An isoleucine on a strand of the target lay against five side chains from two helices of the starting design, an 81-residue minibinder. The target was a dinitrogenase iron-molybdenum cofactor biosynthesis domain-containing protein from Methanosarcinaceae.

Target sequence: MSKMKICVTTKDNGPEAKTDPHFGRCAYFMFLDTDTIQHEFVKNPYAAESQGAGVQAAQYIADQGADMLICGNPGPNAVSVMETAGIRIVKYPEMKATEAVQKFLETNDI

Starting binder: NFKDMSLEEELARLLKLRKEIFERIKSLKKIYRAVKAYIKKYGASDFALLKLATVKYFHKKYKKDYKIVEEMIREVRKELS

Folding the sequences together gives this model.
Amino acid sequence: MSKMKICVTTKDNGPEAKTDPHFGRCAYFMFLDTDTIQHEFVKNPYAAESQGAGVQAAQYIADQGADMLICGNPGPNAVSVMETAGIRIVKYPEMKATEAVQKFLETNDI
Amino acid sequence: NFKDMSLEEELARLLKLRKEIFERIKSLKKIYRAVKAYIKKYGASDFALLKLATVKYFHKKYKKDYKIVEEMIREVRKELS
């Protein structure tokens, strides 16, 4: 029986934050801990990287122990990093982040 | 003997897992009550609705897992008797 950490790439850190279509250069990561049912927003430290933003973001998400990611369109190198780390990727771009998580849970995809 | 040791180790693992699941169910019940109280007092924000949906989902999931682990424990105990 495992707890789960869900990451959502978002455009901002408010209650109506939408998923960011730009994976590696998203403004924030929203992490939801399914054991405590607490969420937090972390500013993406790689949003302004000159190169490799997607791969660096993917590694960061993996290092934070995320089990799944709700995001826009990650590039193939970022996808490779996340799949190697065992992170499940769900693509829900331009959607309210809170609704994206609810939609994922309602489909029993975990 | 080796077979009995393997079953005893499996039983210990299952008992630990059952305890962990029980504690998660208990924690989720506390969170559910807190979220419901918050919504009653302050109204349903998007974050509050997210918490409510998430806690309801995992509470249901862990209750199912608890029943499965209980059955596994019964099976192992039957094999050991």

Besides that isoleucine, I37, the site included the target's neighboring T34–T36 loop, a helix bearing T98, V101, Q102 and L105, and both chain ends. All structures and binding outcomes here were computed, not measured. Each mutant was made from, and compared with, the best design so far, called the incumbent.

## Mutant 1: I21M+L50N+T54L

In simulations of the complex, I21M+L50N+T54L was predicted to bind far less favorably than the starting design. Binder I21 had touched target M1, L50 had covered target T98 and V101, and T54 had met target I37 and L105. The mutant could not be placed reliably, so lost nonpolar contact at position 50 and crowding at 54 were only possible explanations.

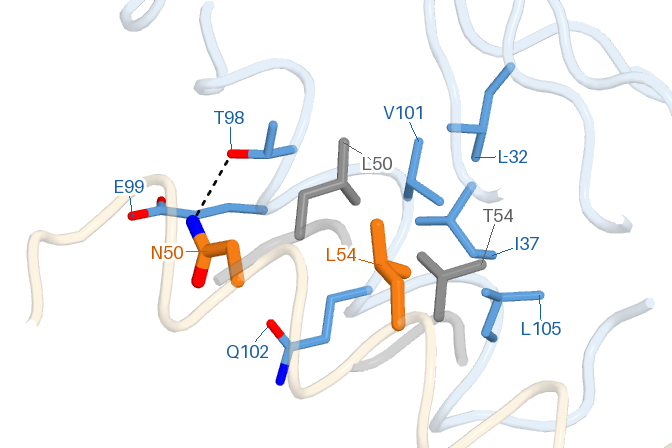
T54L and L50N near target I37, T98, V101 and L105, with old side chains gray, new ones orange and target residues blue. Throughout, dashed lines are the polar contacts of just the one model drawn; the text follows the consensus of the predictions, so the two can differ.

## Mutant 2: D46N+Y57W+D65T

Assessed for binding, D46N+Y57W+D65T was predicted to be weaker than the incumbent. Binder D46 had formed a salt bridge with target K96, which neutral asparagine could not reproduce. Binder Y57 had rested on target L105 and I110, and D65 on target M1. No dependable arrangement emerged to show which change mattered.

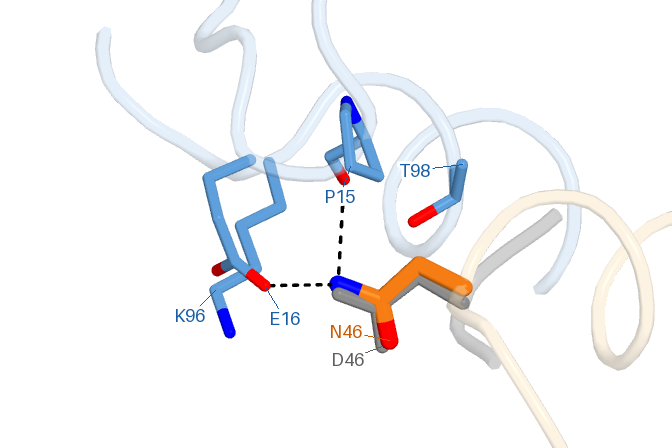
D46N beside target P15, E16, K96 and T98.

## Mutant 3: I31M+V55F

After I31M+V55F, the binder was expected to bind much more loosely. Both original side chains had pressed against target I37, with binder I31 also reaching target T36. Longer or bulkier replacements may have overfilled this space, although the modelled complex was too uncertain to confirm it.

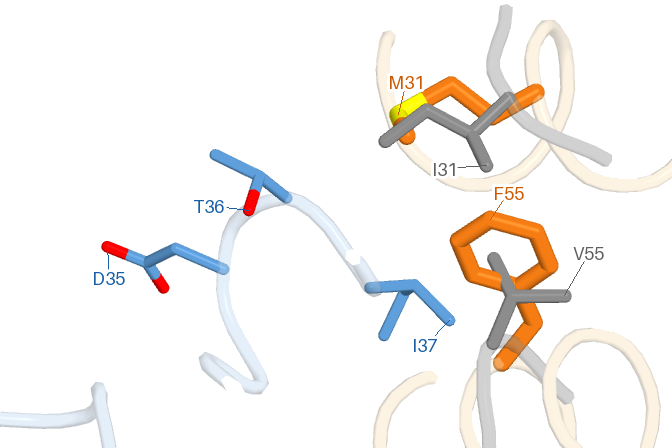
I31M and V55F around target D35, T36 and I37.

## Mutant 4: L17R+K61E

The computed effect of L17R+K61E was to leave binding about the same, and the incumbent stayed. Binder R17 and D65 gained hydrogen bonds to the backbone of target M1. Binder E61 and F58 settled against that methionine, while I21 lost touch with it. These exchanges at the target's chain end apparently offered little net benefit.

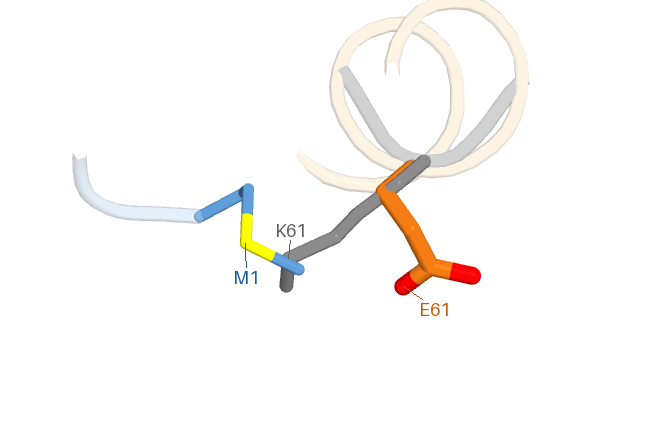
K61E next to target M1.

## Mutant 5: F47N+F58L

Modelled with the target, F47N+F58L was expected to bind far less favorably than the incumbent. Binder F47 had spread over target G14, P15, H39, F41 and T98, while F58 had covered target T34, L105 and I110. Losing both rings plausibly removed too much nonpolar surface, but the mutant had no trustworthy placement to inspect.

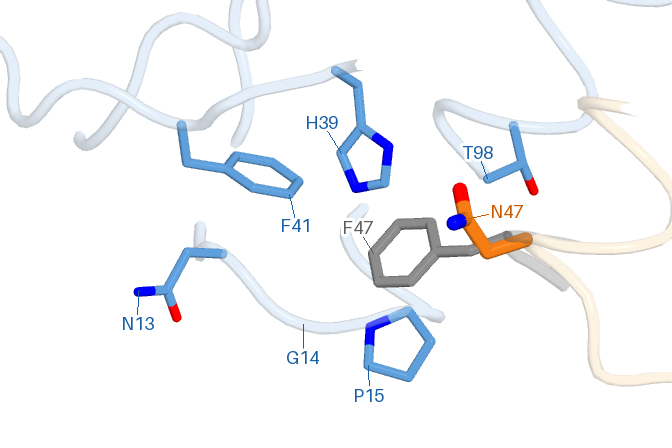
F47N, with the mutant laid onto the earlier design's pose, near target P15, H39, F41 and T98.

## Mutant 6: F47M+T54V+Y62N

F47M+T54V+Y62N was predicted to bind much more strongly and became the incumbent. Valine kept threonine's branched shape at binder position 54 but replaced its hydroxyl with a methyl, adding target L32 and T34 to the contacts with I37 and L105. Binder N62 hydrogen-bonded to the backbone of target S2, whereas tyrosine had leaned on M1.

Binder M47 touched less than phenylalanine had, chiefly target H39. A better nonpolar fit at 54 and the new hydrogen bond may have driven the gain, but no substitution was tested alone.

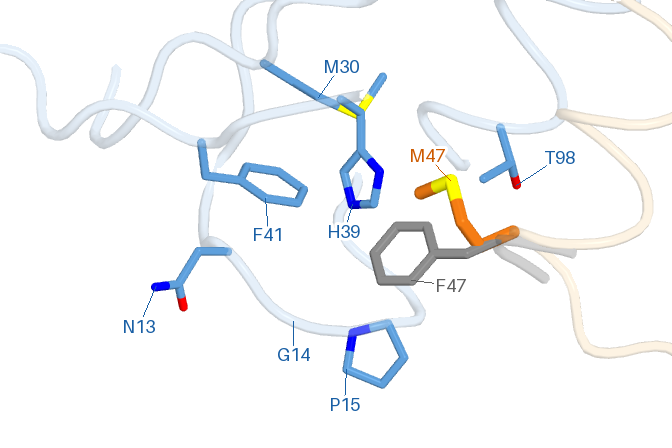
F47M among target P15, M30, H39, F41 and T98.

## Mutant 7: L50Q+F58L

With L50Q+F58L, predicted binding loosened, and the binder docked differently. Its position 50 left target T98, V101 and Q102 for M4, M68, R88 and F104, with glutamine hydrogen-bonding to R88. Binder L58 lay on target V101, Q102 and L105, abandoning phenylalanine's contacts with both chain ends. One or both original residues probably helped fix the binder's orientation.

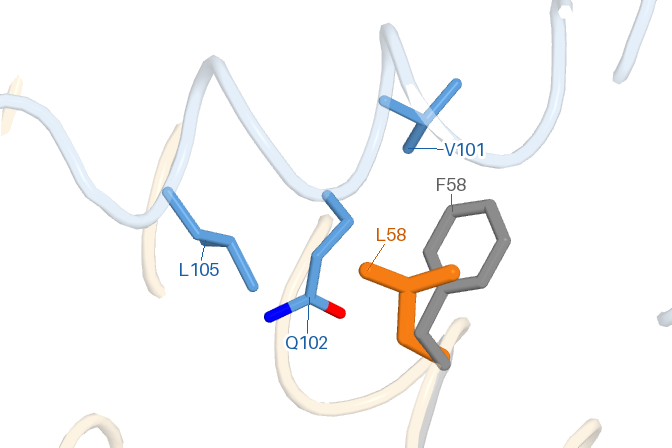
F58L, with the old binder laid onto the new pose, near target V101, Q102 and L105.

## Mutant 8: D46Q+F58M+D65T

What D46Q+F58M+D65T did to modelled binding was weaken it greatly. In a shifted complex, binder Q46 hydrogen-bonded to target T98 but lacked the salt bridge to K96. Binder M58 retained only target T34 from the ring's broad footprint, and T65 lost the hydrogen bond to target S2. The new bond seemed poor compensation for losses across the interface.

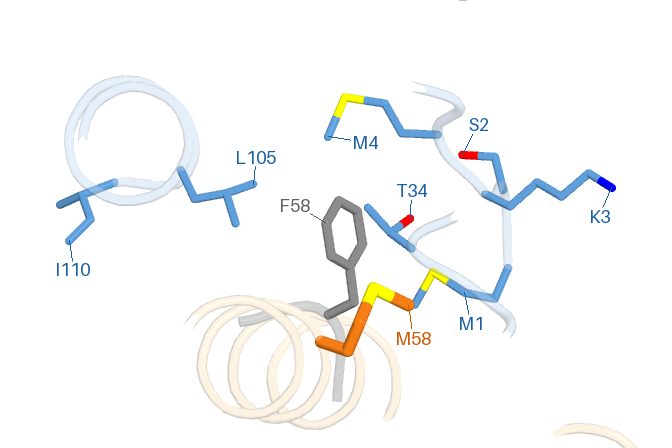
F58M near target S2, K3, M4, T34, L105 and I110.

## Mutant 9: L50V+K61N

In simulations, L50V+K61N was predicted to bind less favorably than the incumbent. Binder V50 still met target T98 and V101 but no longer reached Q102, and binder A53 and L28 lost target Q102 and I37, respectively. Position 61 only grazed the target before and after, making the shortened side chain at 50 the likelier cause.

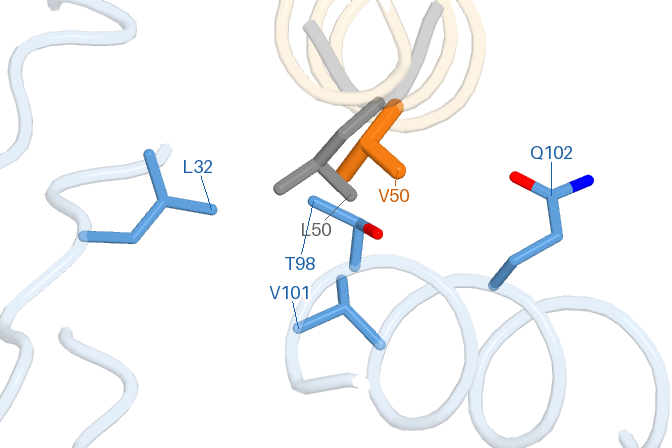
L50V facing target L32, T98, V101 and Q102.

## Mutant 10: V55A+Y57K

On assessment, V55A+Y57K was predicted to bind more strongly, and both substitutions were carried forward. Binder A55 still reached target I37. Binder K57 preserved tyrosine's contacts with target L105 and I110 and added a hydrogen bond to the L105 backbone, while K61 settled on target I110. Lysine may have suited position 57 because its hydrocarbon stem can cover nonpolar groups while its tip donates to a carbonyl.

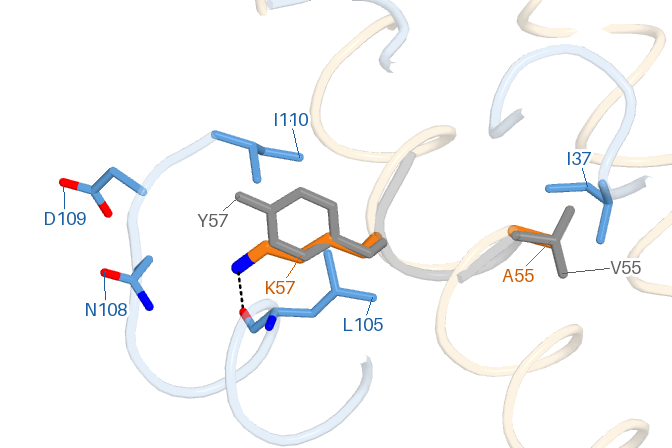
Y57K and V55A with target I37, L105, N108 and I110.

## Mutant 11: L49R+V54A

After L49R+V54A, the expected grip on the target was far looser. Binder V54 had nestled among target T34, I37 and L105, whereas alanine merely brushed the last two. Binder position 49 stayed at the fringe of target Q102. An underfilled space at 54 was the simplest reading, though a cost from the added charge could not be excluded.

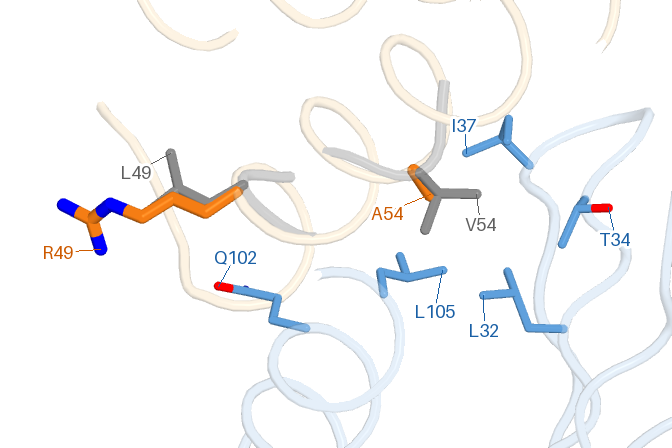
V54A and L49R near target T34, I37, Q102 and L105.

## Mutant 12: I31V+N62Y

The predicted effect of I31V+N62Y was to weaken binding sharply. Binder V31 kept target I37 but lost T36. The restored tyrosine traded the hydrogen bond to target S2 for bonds to D35 and the K3 backbone, while binder R24 left target K3 and F58 left target S2. Its bulk may have disturbed these neighbors, but the mixed contact changes did not clearly explain so large a decline.

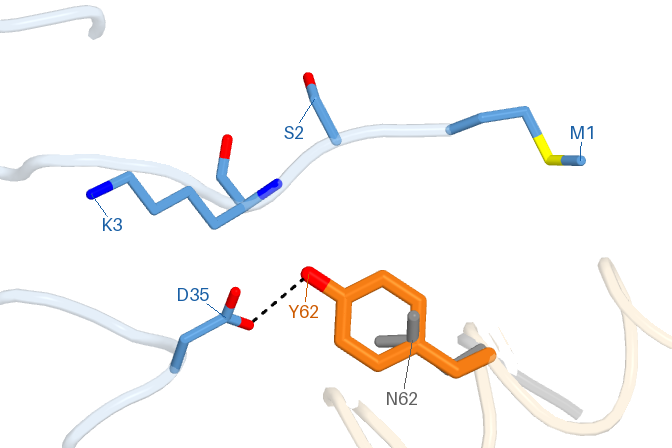
N62Y beside target M1, S2, K3 and D35.

## Mutant 13: L28I+D65R

In the simulated complex, L28I+D65R was predicted to bind less favorably than the incumbent. Both positions kept their partners, with binder I28 on target I37 and R65 hydrogen-bonded to target S2. Elsewhere, however, binder V54 lost target L105 and A55 lost target I37, suggesting an indirect loosening of the nonpolar center.

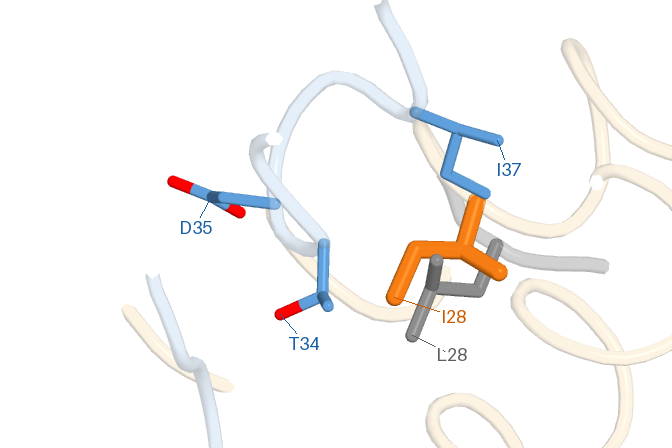
L28I near target T34, D35 and I37.

## Mutant 14: E23R+V35I

E23R+V35I was computed to bind more strongly and replaced the incumbent. Neither original residue had made steady contact with the target. Binder R23 now formed a salt bridge with target D35, already the partner of binder R24, while binder I35 only skimmed target I37. Reversing a negative charge near an acidic loop was the more plausible source of the gain, though it was not isolated.

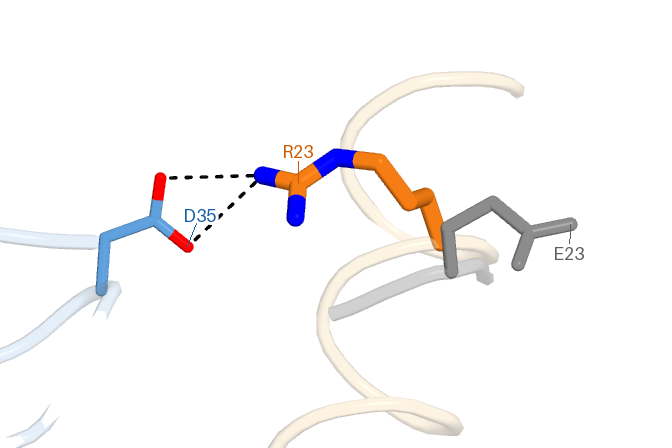
E23R opposite target D35.

## Mutant 15: R23N+M47Q

Following R23N+M47Q, the binder was predicted to hold far more loosely. Target D35 lost its salt bridges to both binder positions 23 and 24. Binder Q47 scarcely reached target H39 and T98, where methionine had rested, and K51 lost its hydrogen bond to target H39. Both charge pairing and nonpolar contact appeared to suffer.

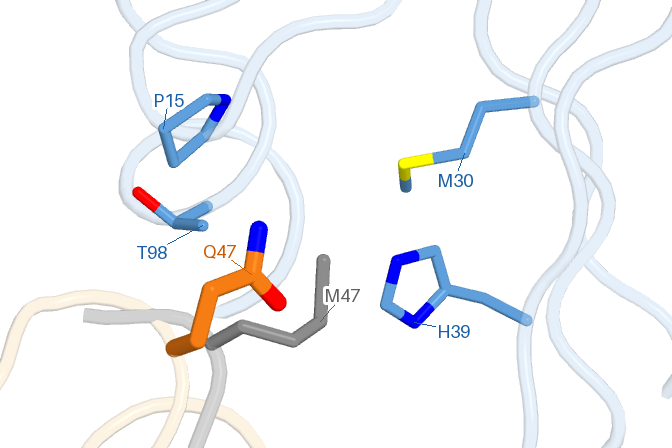
M47Q among target P15, M30, H39 and T98.

## Mutant 16: L28F+A53S+K61E

What L28F+A53S+K61E did to predicted binding was weaken it severely. Binder F28 failed to keep leucine's contact with target I37, perhaps because the ring did not fit. Binder E61 kept target I110 but lost M1, and D65 lost its bond to target S2. A new hydrogen bond from binder S53 to target Q102 did not compensate. K61E had been tolerated in mutant 4, albeit with different neighbors, which cast more suspicion on L28F.

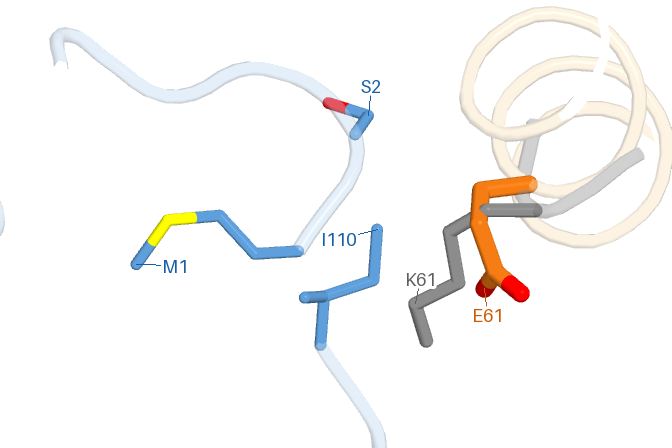
K61E near target M1, S2 and I110.

## Mutant 17: S27D+F58H

In the modelled complex, S27D+F58H was expected to bind far less favorably than the incumbent. Binder H58 kept target T34 and I110, even hydrogen-bonding to the latter's backbone, but lost S2, K3 and M4. The smaller, more polar ring seemed unable to span both chain ends. Binder D27 also lost serine's faint contact with target D35, possibly through charge repulsion.

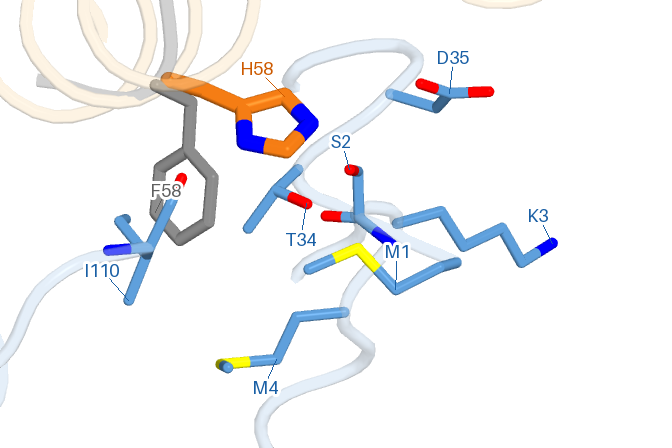
F58H among target S2, K3, M4, T34 and I110.

## Mutant 18: M47E+A55G

Assessed against the incumbent, M47E+A55G was predicted to bind much less strongly. Binder E47 kept target H39 but lost T98, and G55 hardly reached target I37. Binder D46 also came near the like-charged target E99. Extra negative charge probably suited this region poorly, and glycine may have destabilized the binder's helix as well as removing a contact.

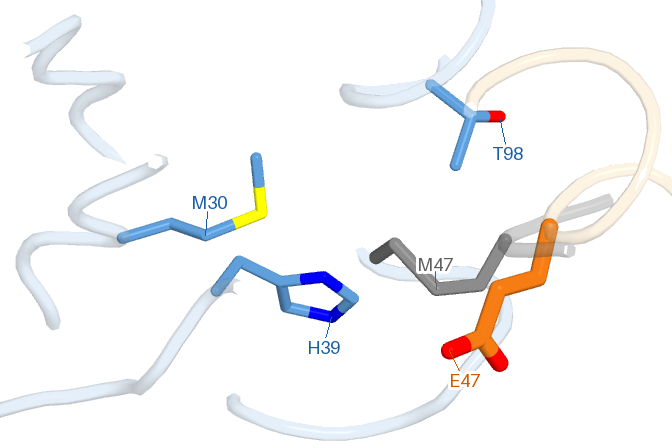
M47E beside target M30, H39 and T98.

## Mutant 19: V54Y+F58M

After V54Y+F58M, computed binding was far looser, and the binder shifted. Its Y54 retained valine's partners and reached target I110, hydrogen-bonding to the backbone, but M58 touched only that same residue. The salt bridge from binder R23 to target D35 disappeared. Tyrosine may have pushed the binder out of register, with no ring at 58 to steady it.

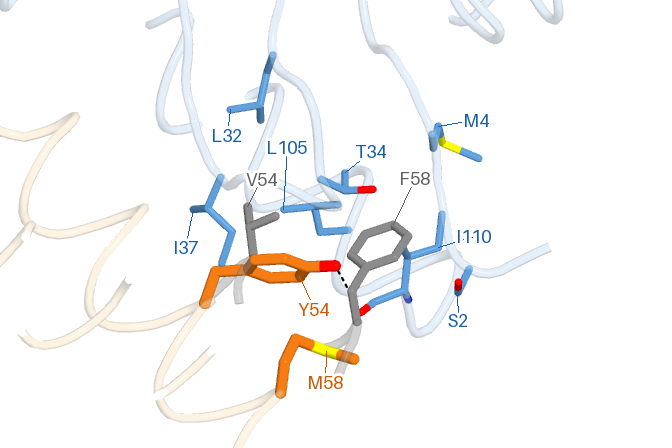
V54Y and F58M near target M4, T34, I37, L105 and I110.

## What the target favored

The best design was mutant 14, which carried E23R+V35I+F47M+T54V+V55A+Y57K+Y62N. It had a confidently modelled interface and was predicted to bind far better than the start.

Final binder: NFKDMSLEEELARLLKLRKEIFRRIKSLKKIYRAIKAYIKKYGASDMALLKLAVAKKFHKKNKKDYKIVEEMIREVRKELS

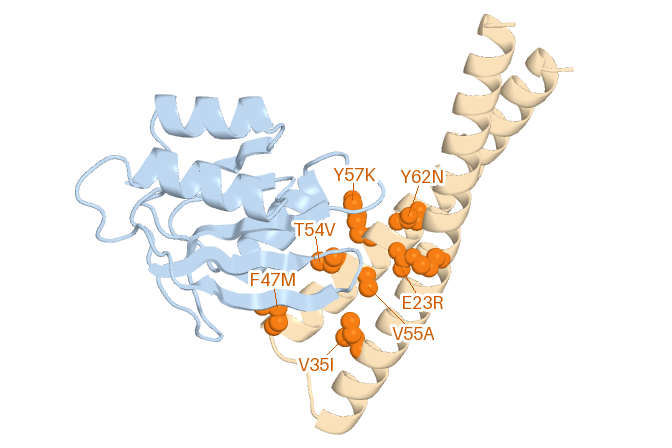
The whole final complex, with the target pale blue, the binder pale orange and side chains that differ from the start as orange spheres.

Because substitutions always came in groups, preferences at single positions remained inferences. The predictions favored a closely fitted nonpolar center, with binder L28, I31, V54 and A55 around target I37. Position 54 did best with a compact, branched hydrophobic side chain, while a methyl sufficed at 55. On one side, binder M47 covered target H39 and L50 lay along the target helix. On the other, binder F58 spanned both target chain ends, and every mutant that replaced it fared worse.

At the rim, the predictions favored matched polar partners: binder arginines at 23 and 24 for target D35, aspartate at 46 for target K96, lysines at 51 and 57 for target H39 and the L105 backbone, and binder N62 and D65 for target S2. They disfavored designs with polar residues at binder positions 47 or 50, aromatic bulk at 28, 54 or 55, or side chains trimmed to alanine at 54 or glycine at 55. Extra hydrogen bonds did not rescue predicted binding when the central packing was lost.